# Reading a minibinder's interface with a Neisseria adhesin

An aspartate on a strand of this Neisseria adhesin sets a negative charge amid the leucines, isoleucine and glycines of the site. Facing it are two helices of a 63-residue minibinder. All structures and changes in binding described here are computed, not measured.

Target sequence: MMKKFLYMFLLFIPLSAYSGTYRVNKTGLLLQTKHLKNGNIQFDIYNSRNSGKNSLVQGVAKLKSGDLEINTDEETGLGYDVDEYIHDKNQCFISIRLDVEKGKKGSLKTSCPKQNELRHLNLPILKIK

Starting binder: MTLEETGAEIRRLYRELDAVESAPDGQSPEGIARADELKAEIAYLRKVMVELYNAQDLAQGAQ

Predicted complex (target, then binder):
């Protein structure tokens, strides 16, 4: 009986390091991410102003390996290293770039002609949670 | 190392990593250990590359 409780405490190790919520700069949009075991991310883009929360697009973005990506921080002007994740399905292209060191910032690029709010974005994102 | 040399070495290591992970023994303990070594070296050099990128930008601004 006591070993079961001990194992339950070990299972409480949080997995929050594998997920994040980001504000898309200059928009009312939020981006949620969850890292998958295979290195890809599950993502959900939705409008924060909608009290019922309706996803504009959700799915899996695949890690684009083998390329070197450096983003520029708009506040400091300094480069920072990113991993890039690509979702290109149903005529909706989405590129999510996330800071490799702390995962606190990045960028969102979209080309999704069927969704007005995602028709053409190229904006910084900042982790809020 | 220069920015260009660091970038070239990182790309070489990514090619080696792909080869290791795609090999028939890529899921063996030895294949996984080798892949982990390559990933660690790539991560280190990516940090070096960012530092060189930012230092080069400052130097260009001084000219």

Each variant carries one mutation and is compared with the parent, the best design up to that point. Every residue named with a number above 63 belongs to the target, and the rest belong to the binder.

## The contact faces of both helices

Binder Arg46, on helix 2, forms salt bridges with target Asp81 and Asp83 and a hydrogen bond to the Val82 backbone. Should R46W be considered a gain-of-binding variant?

Prediction: No, it loses binding heavily, and no reliable pose emerges. Tryptophan's neutral ring cannot replace the salt bridges, a likely cause.

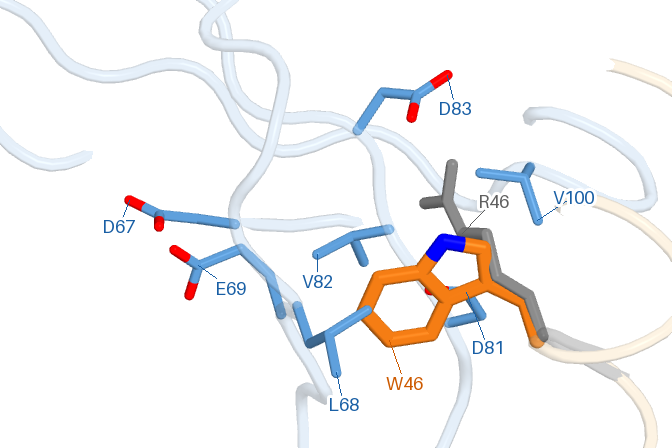
R46W overlaid on the parent's pose near target Asp81, Val82 and Asp83, with the old side chain gray, the new one orange and target residues blue. Each close-up shows one of several predicted models, with close polar atoms joined by dashes; some don't hold up in repeat predictions, and the text doesn't count them.

On helix 1, Arg11 rests against target Leu68. Which binds more strongly, R11W or the parent?

Prediction: The parent, by far. The variant's placement is uncertain; a rigid ring may be a poor substitute for a flexible, positive side chain beside this acidic site.

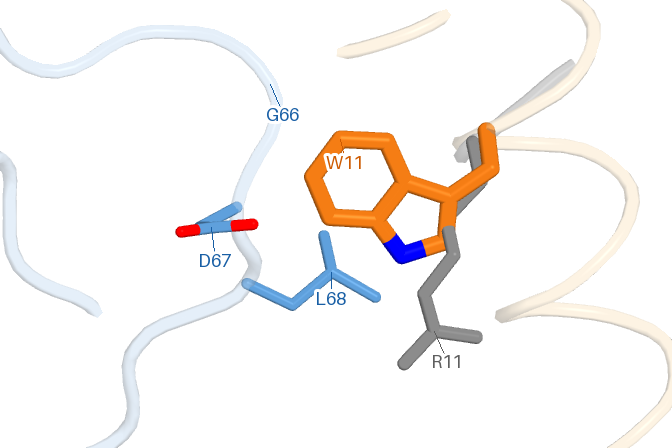
R11W laid onto the parent's pose beside target Gly66, Asp67 and Leu68.

Tyr53 on helix 2 lies over target Ile70 and Gly79. Is binding preserved in Y53R?

Prediction: No, it is sharply reduced, with no dependable pose. Glycine leaves the strand's backbone exposed, and a flat ring probably covers it better than a charged chain.

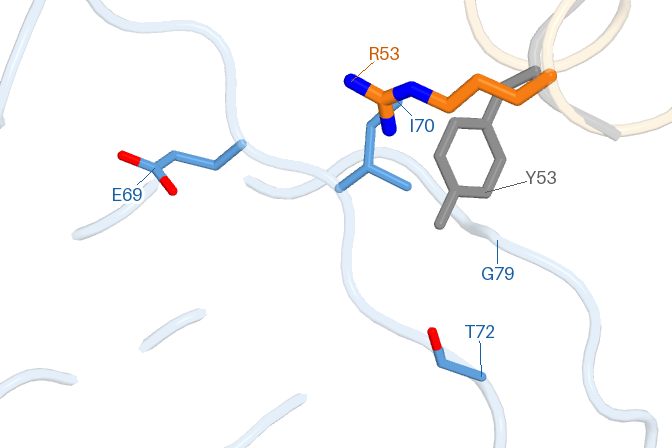
Y53R on the parent's pose, with target Ile70 and Gly79.

R11A trims the helix 1 arginine that meets target Leu68 down to a methyl group. Does it gain binding?

Prediction: No, it loses a great deal, and the complex is poorly defined. Since small and bulky replacements both fail, arginine's reach or charge seems to matter.

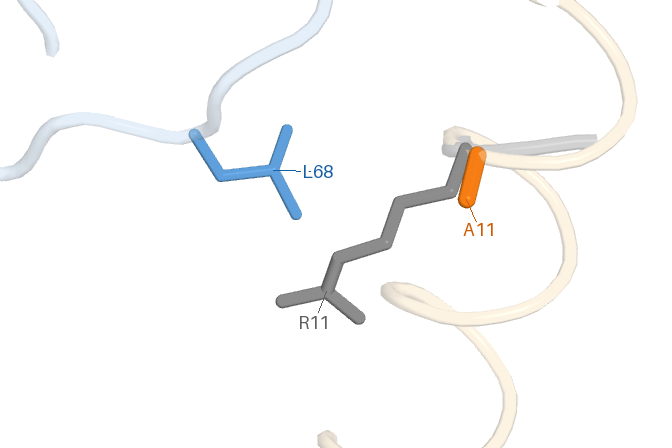
R11A superimposed on the parent's pose next to target Leu68.

## Helix 2 along the target's strands

Binder Met49 nestles against target Leu68 and Ile70. Rank M49L against the parent: which binds more strongly?

Prediction: The parent binds much more strongly. The variant has no clear pose, but leucine's branched side chain may crowd a spot that slender methionine can fit.

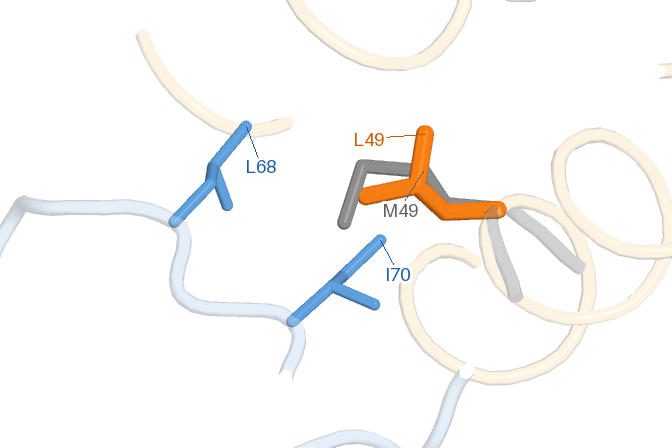
M49L on the parent's pose, with target Leu68 and Ile70.

Y53F removes the hydroxyl from the binder ring covering target Ile70 and Gly79. Is binding preserved?

Prediction: Yes, essentially preserved, and the parent stays. Phenylalanine keeps the same contacts, suggesting that the ring does the work and the hydroxyl is dispensable.

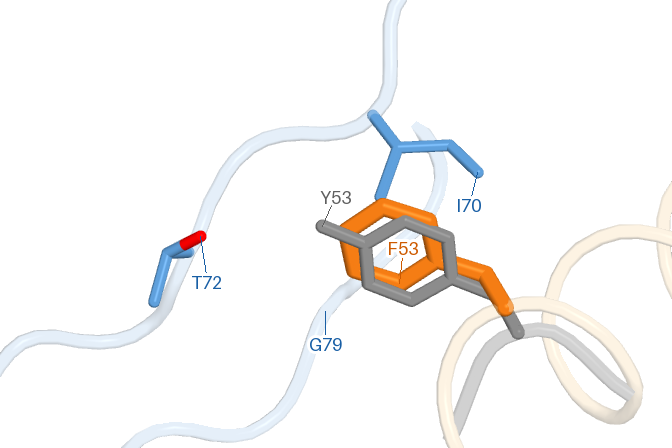
Y53F beside target Ile70, Thr72 and Gly79.

Binder Val50 sits against target Asp81. Should V50I be considered a gain-of-binding variant?

Prediction: No, binding falls steeply, and no trustworthy pose remains. Isoleucine adds only one carbon, so the helix may sit too close to the strand to accept extra bulk.

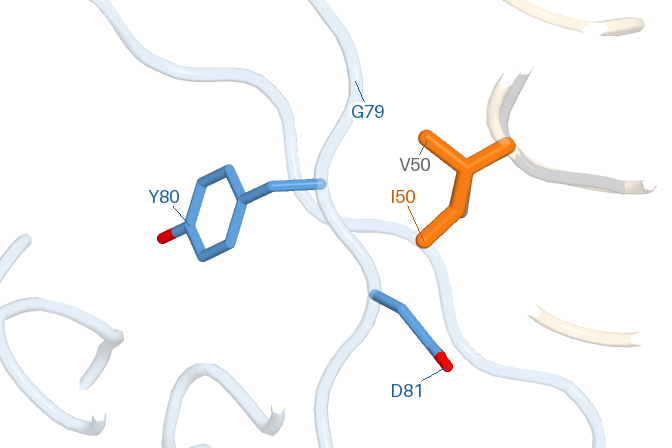
V50I overlaid on the parent's pose near target Gly79, Tyr80 and Asp81.

Binder Asn54 contacts target Leu78 and hydrogen-bonds to the Gly79 backbone. Which ranks higher for binding, N54D or the parent?

Prediction: The parent, by a wide margin; the variant cannot be placed with confidence. Aspartate has a similar shape, but its side chain cannot donate a hydrogen bond, and its charge is probably unwelcome on an acidic surface.

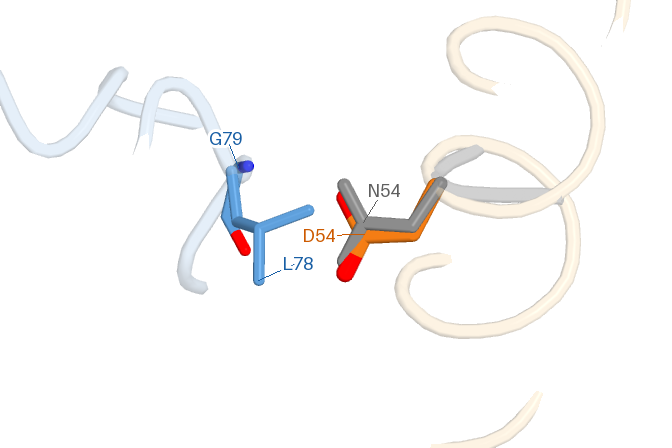
N54D on the parent's pose, with target Leu78 and Gly79.

Binder Lys47 only grazes target Glu101. Is binding preserved in K47N?

Prediction: No, it is greatly reduced, leaving the pose unresolved. So faint a contact does not explain this. Lost long-range attraction or asparagine's weaker preference for helices could contribute.

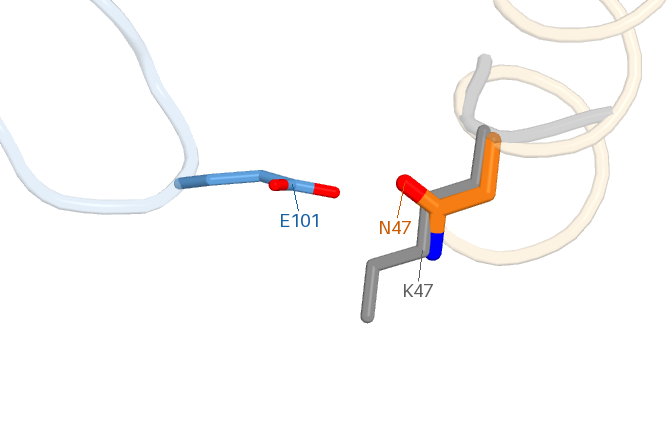
K47N laid onto the parent's pose near target Glu101.

Toward the end of helix 2, Asp57 brushes target Gly77. Does D57L count as a gain of binding?

Prediction: Yes, a large gain, and D57L is carried forward. Leu57 touches Gly77 and Gly79 only lightly, so packing alone is an unlikely explanation. Removing a negative charge near an acidic target may help, as may leucine's preference for helices.

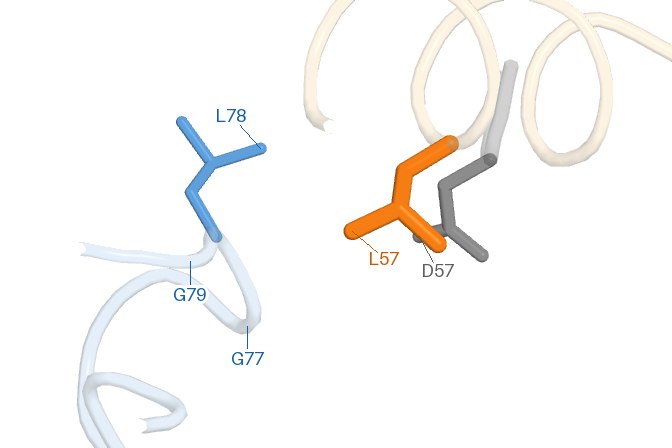
D57L beside target Gly77, Leu78 and Gly79.

R46A shortens the binder arginine that engages target Asp81, Asp83 and the Val82 backbone. Which binds more strongly, this variant or the parent?

Prediction: The parent is far stronger, and the variant lacks a convincing pose. Alanine fails as tryptophan does, which points to the loss of arginine's charge and hydrogen bonding as the shared cause.

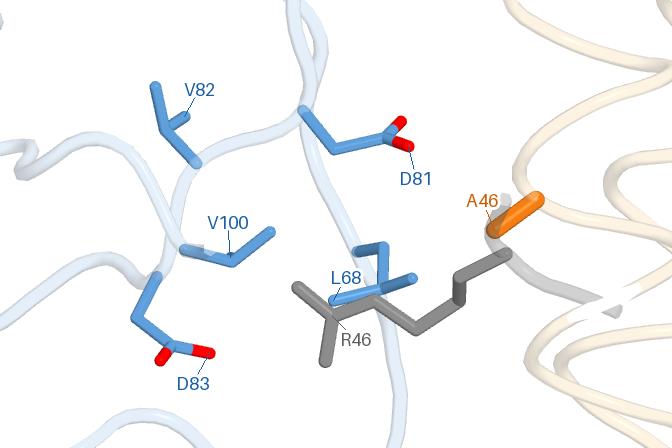
R46A with target Leu68, Asp81, Val82 and Asp83.

## The start of helix 1

Binder Ala8 makes no lasting contact with the target. Is binding preserved in A8E?

Prediction: Yes, it is about the same, and the parent is retained. Glu8 also stays clear of the target, which probably explains why the added charge is tolerated.

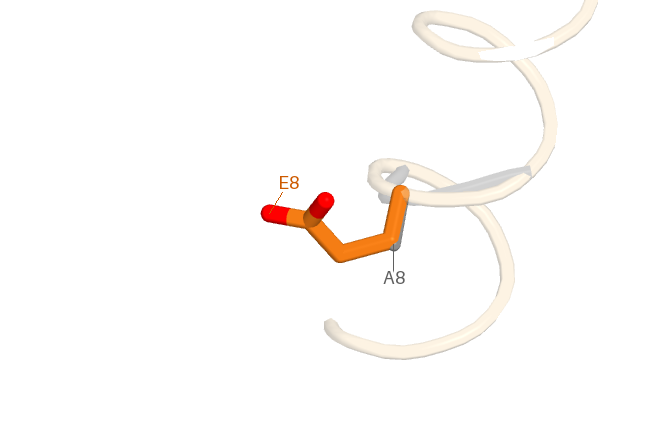
A8E with the parent laid onto the variant's pose and no target residue near enough to draw.

Next door, Gly7 makes glancing contact with target Leu68. Should G7I be considered a gain-of-binding variant?

Prediction: Yes, it gains binding, and G7I joins D57L in the parent. Ile7 still only skims Leu68, while binder Arg11 stops packing there, so the contacts leave the gain unexplained. Replacing flexible glycine may steady the helix.

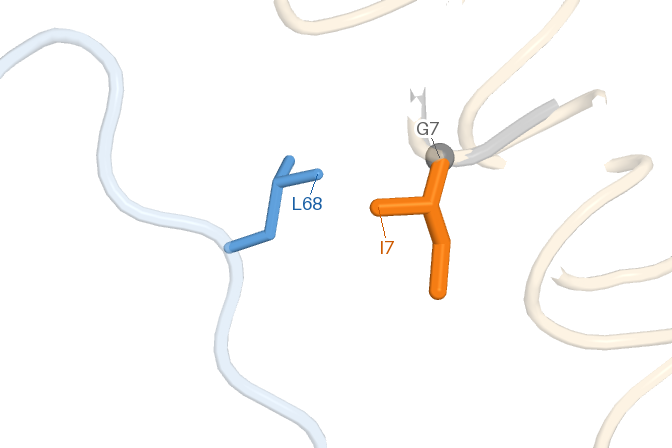
G7I next to target Leu68.

## The strand at target Gly79

N54W puts a large ring in place of the binder amide that meets target Leu78 and bonds to the Gly79 backbone. How does it rank against the parent?

Prediction: The parent binds far more strongly, and the variant finds no settled pose. Together with N54D, this suggests a need for a compact, neutral partner for the backbone.

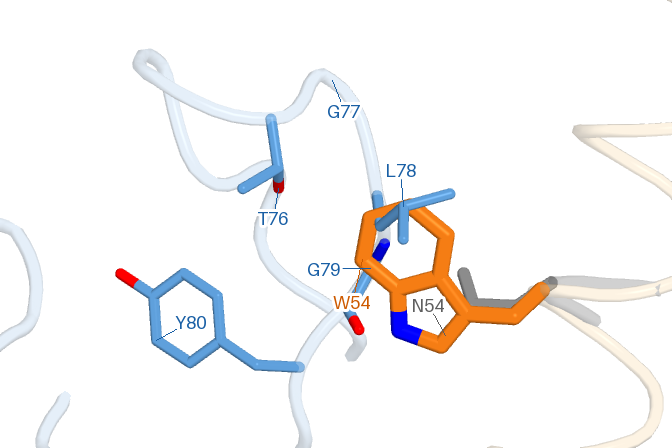
N54W on the parent's pose along target Thr76 to Tyr80.

## The loop around target Leu68

Ile10 on helix 1 presses against target Leu68. Is binding preserved in I10W?

Prediction: No, it is severely reduced. Trp10 reaches target Gly66, Asp67 and Leu68, and binder Tyr14 and Asn54 gain packing on Ser65 and Gly79, respectively, but Met49 loses Ile70. The ring may shift the binder into a poorer fit despite the added contacts.

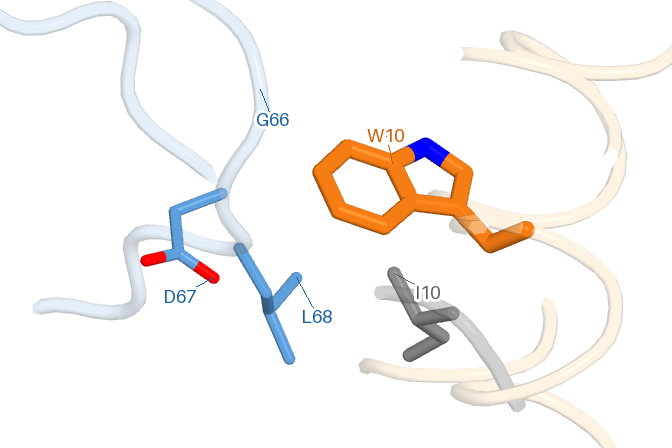
I10W against target Gly66, Asp67 and Leu68.

M49G removes the helix 2 side chain lying against target Leu68 and Ile70. Is this a gain-of-binding variant?

Prediction: Yes, it gains binding and becomes the parent. Gly49 scarcely reaches Leu68, but binder Arg11 and Tyr14 now lean on target Asp67, with Arg11 forming a salt bridge. The freed space may let the loop settle against helix 1. That would fit crowding by leucine in M49L, although that variant has a different parent.

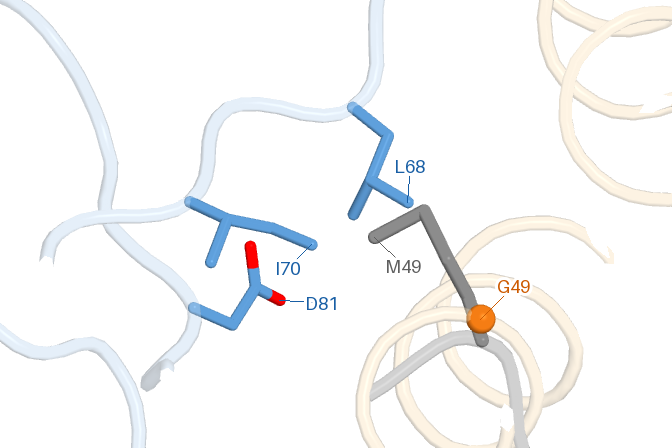
M49G with target Leu68, Ile70 and Asp81.

Tyr14 on helix 1 now spans target Ser65, Gly66 and Asp67. Which binds more strongly, Y14T or the parent?

Prediction: The parent binds more strongly. Thr14 retains only Gly66. Binder Ile7 gains packing on Leu68, but Ile10 loses it, and Arg11 no longer packs against Asp67. Threonine seems too short to support the loop as the ring does.

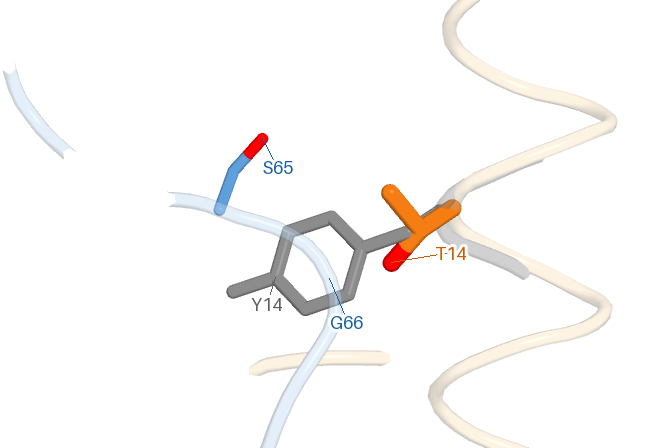
Y14T near target Ser65 and Gly66, with the parent laid onto the variant's pose.

## The whole interface

The best design carries G7I, M49G and D57L, and is predicted to bind far better than the start.

Final binder: MTLEETIAEIRRLYRELDAVESAPDGQSPEGIARADELKAEIAYLRKVGVELYNAQLLAQGAQ

Its interface is modelled with confidence, with helix 1 against the target's loop and helix 2 along the strands.

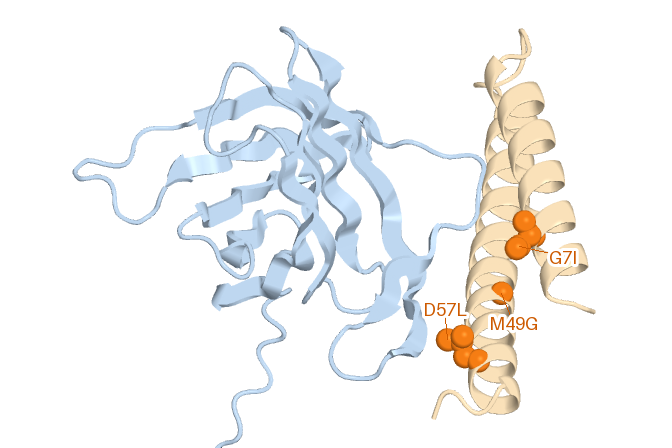
The final complex, with the target pale blue, the binder pale orange and side chains that differ from the start as orange spheres.

Along the strands, the predictions favor an arginine at binder position 46 to pair with target Asp81 and Asp83, a compact valine at 50 against Ile70, Tyr80 and Asp81, tyrosine or phenylalanine at 53 over Ile70 and Gly79, and asparagine at 54 for the Gly79 backbone. Binder Leu58 also meets target Leu78, though no variant tests it. At the loop, they favor binder Ile10 against Leu68, Arg11 paired with Asp67, and the broad ring of Tyr14 across Ser65 to Asp67.

Positions with little direct contact matter too: the predictions prefer isoleucine to glycine at 7, lysine to asparagine at 47, glycine to methionine at 49, and leucine to aspartate at 57. They argue against replacing Arg11 or Arg46, adding bulk at 10, 50 or 54, putting leucine at 49, and facing the target's strands with an acidic side chain.